Client: The target is a DUF3303 domain-containing protein from a Gemmatimonadota bacterium: MRYGIYGSHTPETCPIYILRYAQVFADILEHDPQELADAYGIHRIEARYHSALEHTFLWVVDADDPQLIEAFAVESGLASFNTLRIVPVHTFAETVERLKKTHDLGADR

The starting design is a 67-residue minibinder: GPYTRTVEPGRNRLEPDEPVDPAGVRLLHESKDRLAYQYRDPDGRIYYFLAPPDFDPNSSDFRLVLR

Backbone model:
């Protein structure tokens, strides 16, 4: 199942200003998080986007259990200075398909 | 309905400097070569760790010190 990991921090915890937090992100990049992700039942890290202006990030993962995604986020360091929301997400195509079935719109195929 | 989980900052890989009581240990996931555990200490703090497949949190031979 696809999940979004929506992370945010404050200006006071921003890695631009705090070396320790910049090192957390650098270490994640250098060590390829997929081995740790596999240990926590995360099948794939599909996307990783960060917004410096908003102090937010979005990772998209394929996993079965959001509690394991939480464990991964703690052990990788993502949760060390960010508040995370772990939310089921769908592609736009998947969303439209569900809406068509719900409303019986052109889904007769 | 969507399942949402919120994680607050500071729930990281901090290692407690005290023995782990097996009663607080819960298996979360079994991968190819690792067991993923959660530990809840007496104060309610949550830690996560990986262990080899032969790890037994109920063994009388040890109290795990998380590092």
């Amino acid at each position: 199942m696809r999940y979004g990991i929506y992370g945010s921090h404050t200006p006071e915890t921003c890695p631009i200003y705090i070396l320790r937090y910049a090192q957390v992100f650098a270490d994640i990049l250098e060590h390829d998080p997929q081995e740790l992700a596999d240990a926590y039942g995360i099948h794939r890290i599909e996307a990783r986007y960060h917004s410096a202006l908003e102090h937010t990030f979005l990772w998209v993962v394929d996993a079965d259990d959001p509690q394991l995604i939480e464990a991964f986020a703690v052990e990788s360091g993502l949760a060390s200075f960010n508040t995370l929301r772990i939310v089921p997400v769908h592609t736009f195509a998947e969303t439209v398909e569900r809406l068509k079935k719900t409303h019986d719109l052109g889904a007769d195929r | 309905g969507p399942y949402t989980r919120t994680v607050e900052p500071g729930r990281n890989r901090l290692e407690p400097d005290e023995p782990v009581d097996p009663a607080g240990v819960r298996l979360l996931h079994e991968s190819k070569d690792r067991l993923a555990y959660q530990y809840r200490d007496p104060d309610g703090r949550i830690y996560y760790f990986l262990a080899p497949p032969d790890f037994d949190p109920n063994s009388s031979d040890f109290r795990l010190v998380l590092r």

Where do the two meet?

Consultant: The binder's first strand pairs with a target strand at L84 and I86, and the loop after it follows target residues A79 to T83. The binder's other strands face two helical stretches of the target, one around A39 and Y40, the other from P66 to E75. All the structures and outcomes here are computed predictions about the interface, with no experiment behind them.

Client: How does the candidate R5N+H29Q compare with the starting baseline?

Consultant: It comes out behind in the prediction. Binder R5, in the first strand, lies against target P66, Q67, E70 and I86, with a salt bridge to E70 and a backbone hydrogen bond to I86. Binder H29, in the second strand, rests on target Y40, G41 and L68. The candidate cannot be placed reliably. Losing arginine's charge may matter, but the two changes can't be judged separately, and neither is kept.

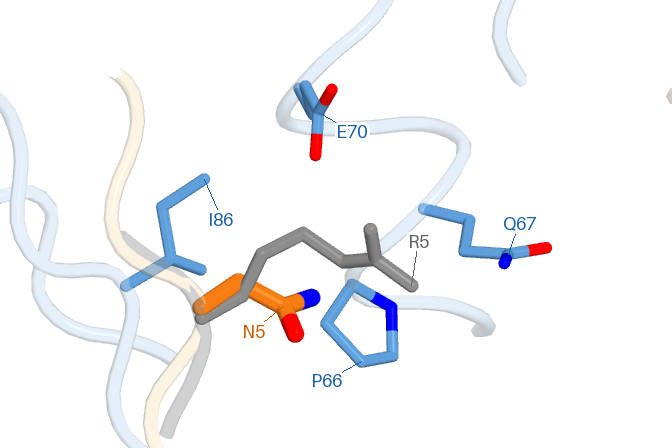
The R5N change near target P66, Q67, E70 and I86, with the old side chain gray, the new one orange and target residues blue. Each close-up shows one of several predicted models, with close polar atoms joined by dashes; the text counts only contacts that most of the models share.

Client: What about Q38E+N58A?

Consultant: That is a predicted gain, and both changes enter the baseline. In the binder's third strand, Q38 only grazes target Q67, whereas E38 hydrogen-bonds to it. A carboxylate is a good acceptor for a glutamine amide, so this may contribute. Binder loop position 58 has no lasting target contact before or after, though an indirect effect can't be excluded.

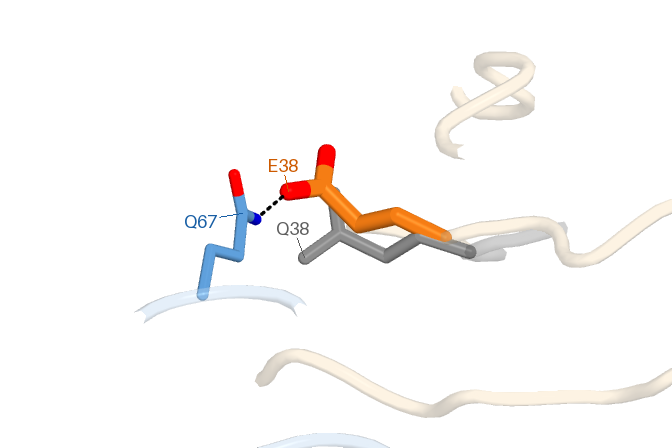
The binder's Q38E change beside target Q67.

Client: How does R5I fare?

Consultant: It is less likely to bind, by the model, and is dropped. Arginine's contacts along target P66, Q67, E70 and I86 give way to an uncertain placement. Isoleucine generally suits a strand, but it cannot form the salt bridge to target E70, which is a plausible cause.

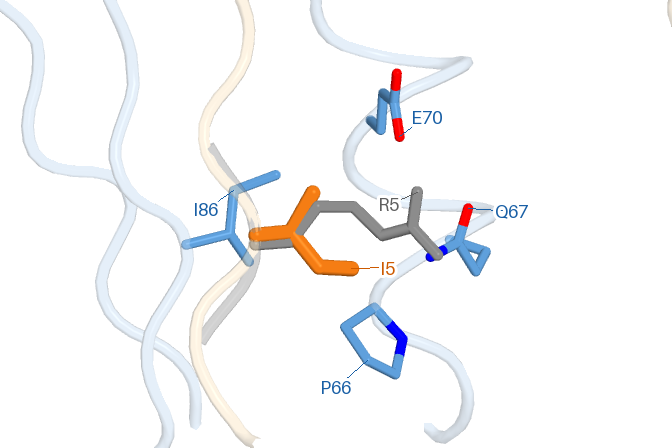
The binder's R5I change with target P66, Q67, E70 and I86.

Client: And L50Y?

Consultant: A large predicted loss, so leucine stays. From the binder's fourth strand, L50 sits against target A39 and Y40. With tyrosine, no dependable arrangement emerges. I infer that this patch has too little room for a rigid ring tipped with a hydroxyl.

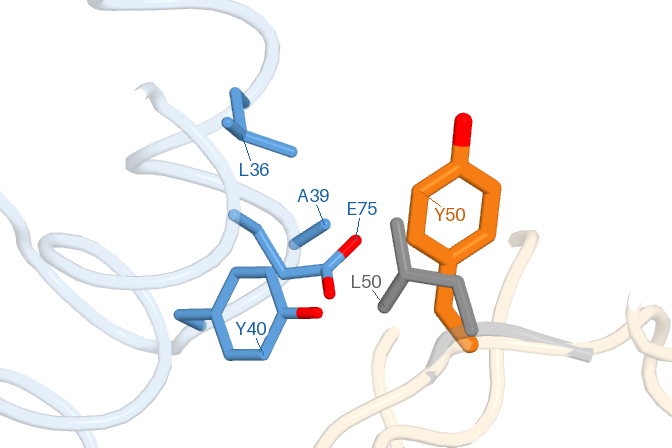
The binder's L50Y change with target L36, A39, Y40 and E75.

Client: What does R13K do?

Consultant: It comes out about level in the prediction, and the baseline keeps arginine. In this baseline, binder loop residue R13 just brushes target E75, and lysine makes no persistent contact. Both are flexible and positive, so little seems to be at stake in the exchange.

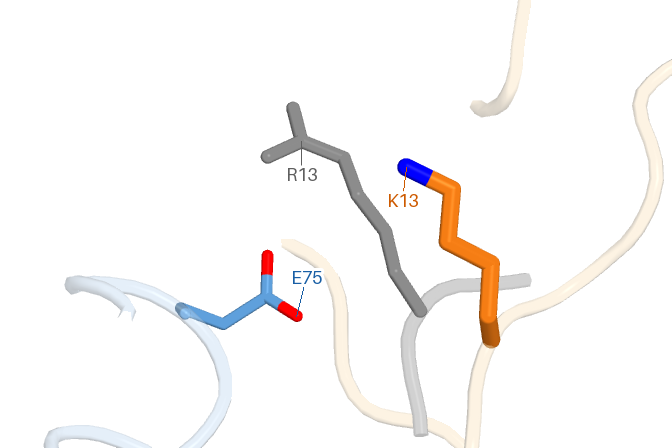
The binder's R13K change near target E75.

Client: How about T4V?

Consultant: The prediction is essentially unchanged, and the change isn't adopted. Binder T4, just before the first strand, skims target R85, I86 and V87. Valine skims the last two, while binder Y3 loses its contact with target P88. Threonine and valine have similar branched shapes, and the hydroxyl appears to add little here.

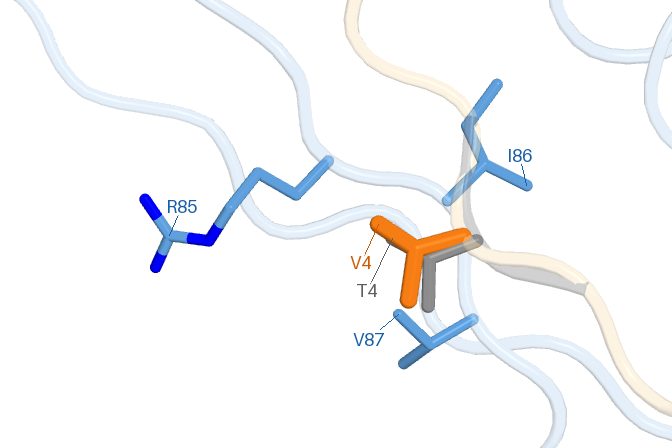
The binder's T4V change alongside target R85, I86 and V87.

Client: What happens with A36L?

Consultant: It comes out ahead in the prediction and joins the baseline. Binder A36, in the third strand, touches target Y40. Leucine keeps that contact and also reaches target A71, plausibly filling nonpolar space between the two helices.

Contacts shift elsewhere too. Binder R11 settles against target A79 and gains backbone hydrogen bonds to A79 and S80. Binder R26 loses its hydrogen bond to target Q67, and binder H29 leaves target Y40 and G41. The benefit may therefore go beyond leucine's own contacts.

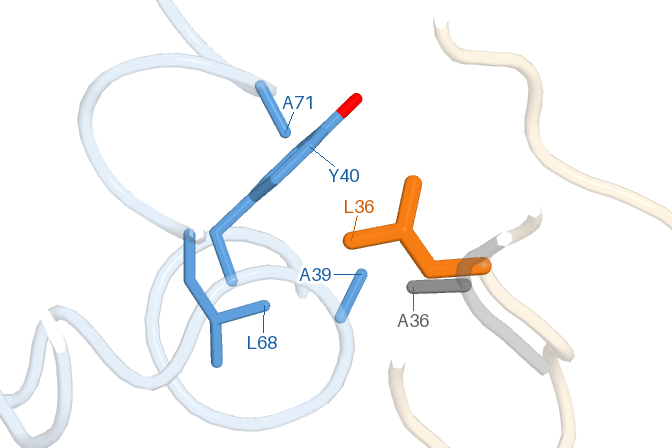
The binder's A36L change among target A39, Y40, L68 and A71.

Client: Where does Y3L+P9V land?

Consultant: Far behind in the prediction, so both changes are discarded. These binder residues flank the first strand, Y3 resting on target P66 and P9 on target F81, N82 and T83. The candidate has no clear docking position. It gives up both an aromatic ring and a proline that may hold the loop in shape, and either could be responsible.

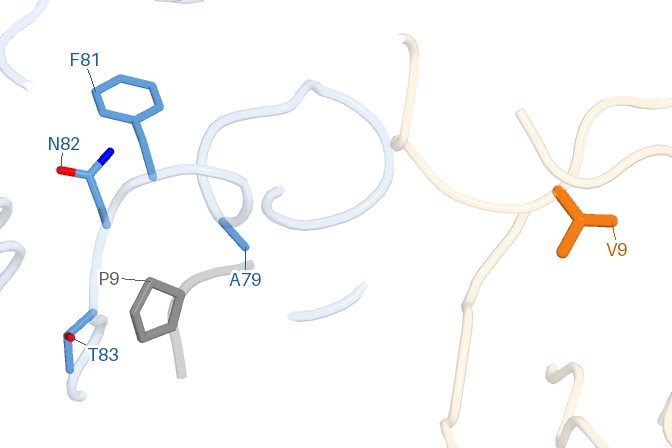
The binder's P9V change, laid onto the earlier design's pose, with target A79, F81, N82 and T83.

Client: And R5T+P9L?

Consultant: By the model, this candidate is much less likely to bind, and the baseline stands. Threonine cannot reproduce binder R5's salt bridge to target E70, and leucine removes proline's backbone constraint beside target F81 to T83. The new contacts can't be read with confidence. Both candidates that replace P9 also change something else, so proline's own importance remains uncertain.

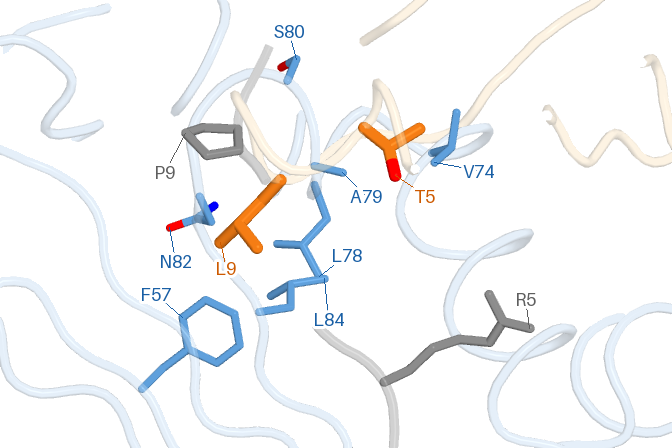
The binder's R5T+P9L changes, laid onto the earlier design's pose, with target residues including V74, A79, S80, N82 and L84.

Client: What is the result for R40T?

Consultant: A predicted loss, so arginine remains. At position 40 in the binder's third strand, neither residue keeps up any contact with the target. The contacts don't explain this result.

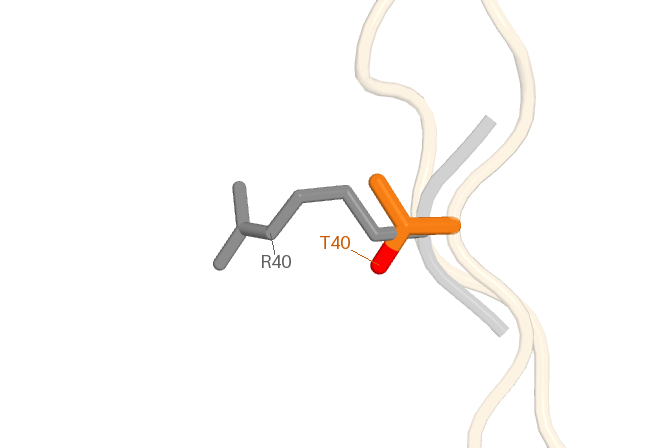
The binder's R40T change, with no target residue close enough to be drawn.

Client: How does L28Y+S31Y do?

Consultant: It falls far behind in the prediction and is set aside. Along the binder's second strand, L28 lies on target Q67 and L68, and S31 on target D38. With both tyrosines, the model finds no convincing fit. Their bulk may crowd the target's helices, though I can't single out either one.

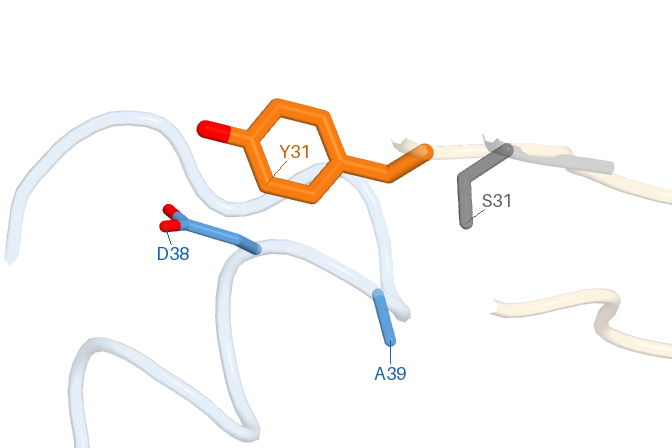
The binder's S31Y change next to target D38 and A39.

Client: What does R5I do on the present baseline?

Consultant: Here it is a large predicted loss, and again it isn't kept. Binder R5 still supplies the salt bridge to target E70 and the backbone bond to target I86, while the isoleucine candidate has no settled position. Leucine at binder position 36 evidently doesn't compensate for losing this long, charged side chain.

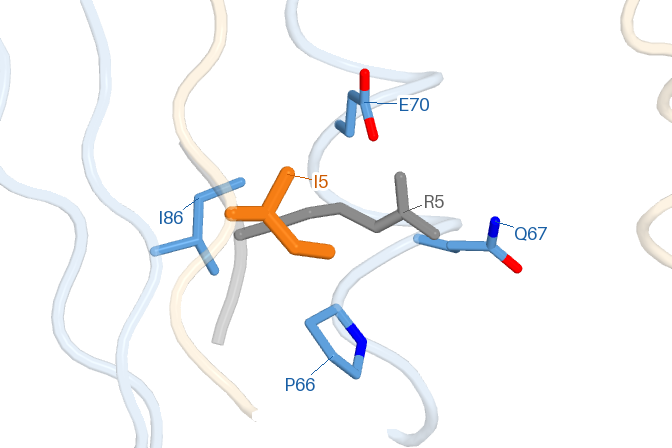
The binder's R5I change beside target P66, Q67, E70 and I86.

Client: And N12R?

Consultant: It comes out far ahead in the prediction and becomes part of the baseline. Binder loop residue N12 has only glancing contact with target V74 and S80, and arginine only with V74. Binder R11 also loses its backbone hydrogen bond to target S80. These contacts don't account for the gain. Extra positive charge may suit a surface bearing target E70 and E75, but that is conjecture.

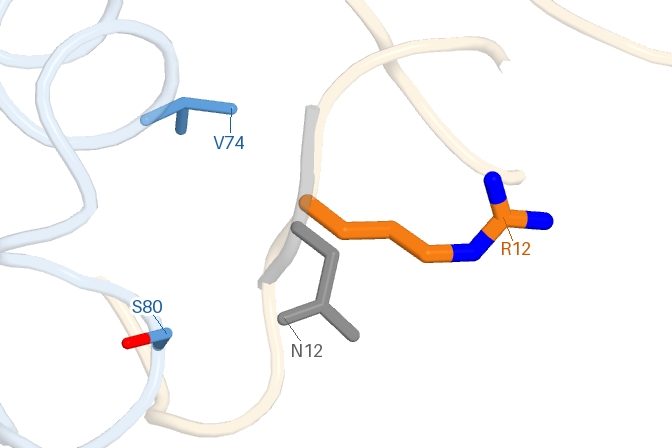
The binder's N12R change near target V74 and S80.

Client: What about R13Y?

Consultant: The model makes it much less likely to bind, so R13 stays. That binder arginine now rests against target E75, whereas the tyrosine candidate can't be positioned with any certainty. Since lysine is tolerated on an earlier baseline without a steady contact, the trouble is more plausibly the lost charge or the bulky ring than the loss of that one contact.

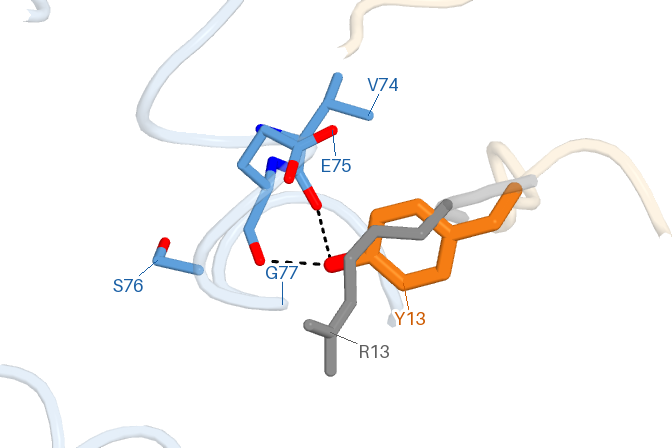
The binder's R13Y change with target V74, E75, S76 and G77.

Client: How does R5K compare?

Consultant: It is roughly a tie in the prediction, and the baseline retains arginine. Lysine preserves the contacts with target P66, Q67 and E70, the salt bridge to E70 and the backbone bond to I86, and it also leans on I86. Set beside the isoleucine results, this suggests that binder position 5 needs reach and positive charge, which either residue provides.

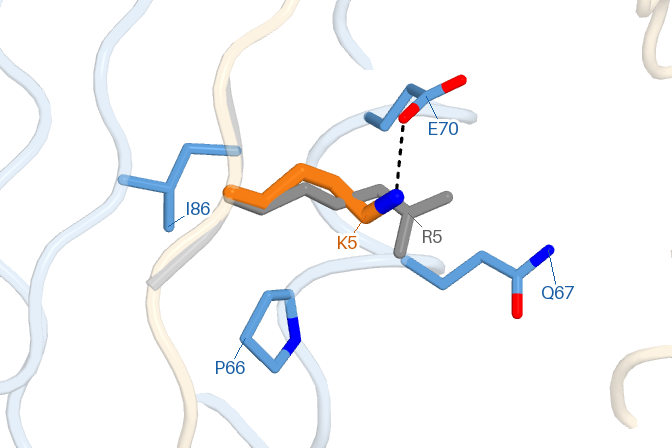
The binder's R5K change among target P66, Q67, E70 and I86.

Client: What comes of R11S?

Consultant: A large predicted loss, and it isn't carried forward. Binder loop residue R11 forms a salt bridge with target E70, lies against target V74 and A79, and bonds to A79 backbone to backbone. Serine still touches V74 and A79 and hydrogen-bonds to the A79 backbone, but the salt bridge is gone. With so much else preserved, that charge pair is the likeliest explanation.

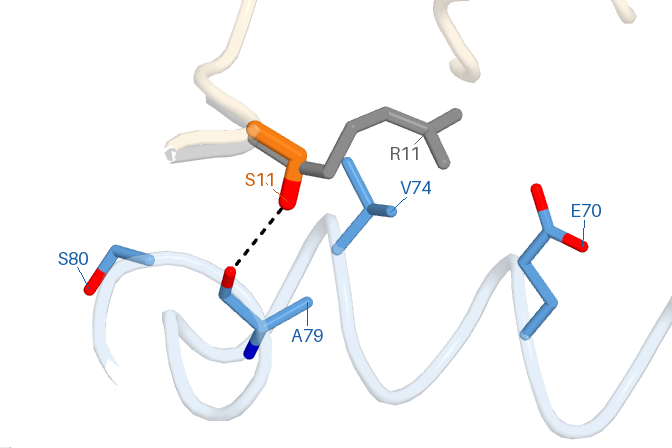
The binder's R11S change with target E70, V74, A79 and S80.

Client: And V7G+G10R?

Consultant: It comes out far behind in the prediction, leaving the baseline as it is. Binder V7, in the first strand, contacts target E70 and L84 and shares a backbone hydrogen bond with L84. Binder G10 makes backbone bonds to target A79 and S80. The candidate yields no trustworthy complex. Glycine at 7 may loosen the strand, and arginine at 10 may hinder a tight turn, but their effects can't be separated.

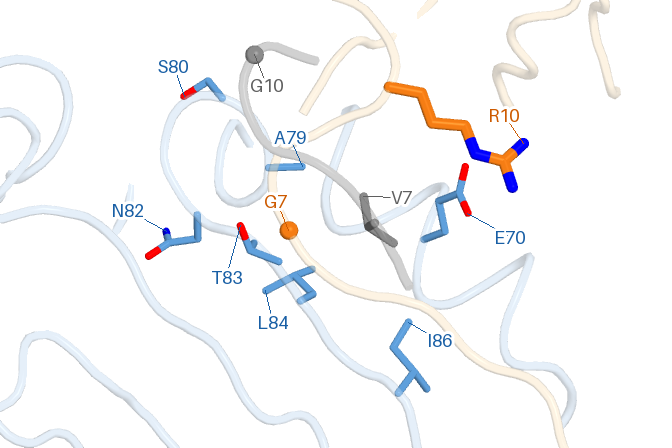
The binder's V7G+G10R changes, laid onto the earlier design's pose, with target residues including E70, A79, S80 and L84.

Client: Which design is best overall?

Consultant: The one carrying N12R+A36L+Q38E+N58A: GPYTRTVEPGRRRLEPDEPVDPAGVRLLHESKDRLLYEYRDPDGRIYYFLAPPDFDPASSDFRLVLR

It comes out far ahead of the starting design in the prediction, and its interface is modelled with confidence.

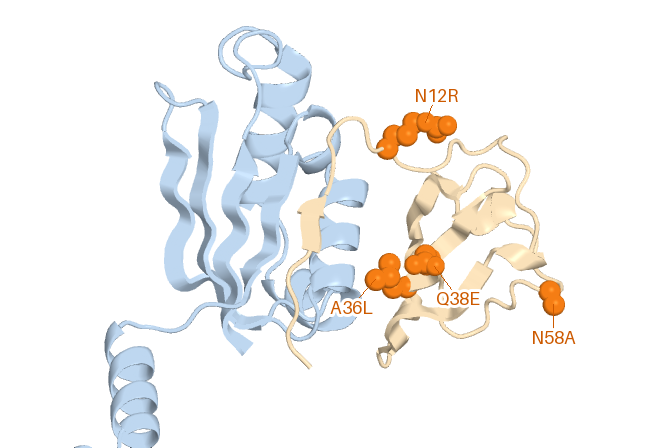
The whole final complex, with the target pale blue, the binder pale orange and the side chains that differ from the start as orange spheres.

Client: So what does this target want from a binder?

Consultant: The predictions favor long, positive side chains around target E70: arginine or lysine at binder position 5, and arginine at 11. They also favor arginine at binder position 12, for unclear reasons, and accept arginine or lysine at 13. Beside these charges, binder residues 5, 7, 10 and 11 hydrogen-bond to the target's backbone. Keeping binder Y3, V7, P9 and G10 is prudent, although the evidence comes only from paired changes.

Against the helices, the predictions favor medium-sized nonpolar side chains, with binder L36 spanning target Y40 and A71 and binder L50 on target A39. Polar partners sit alongside: binder E38, favored together with A58, bonds to target Q67, and binder Y48, which is never varied, bonds to target E70.

The changes to avoid, by the model, are removing the positive charge at binder position 5 or 11, and putting tyrosine at 13, at 50, or at 28 and 31 together. Binder R40 is also better left alone than changed to threonine, even though it has no lasting contact with the target.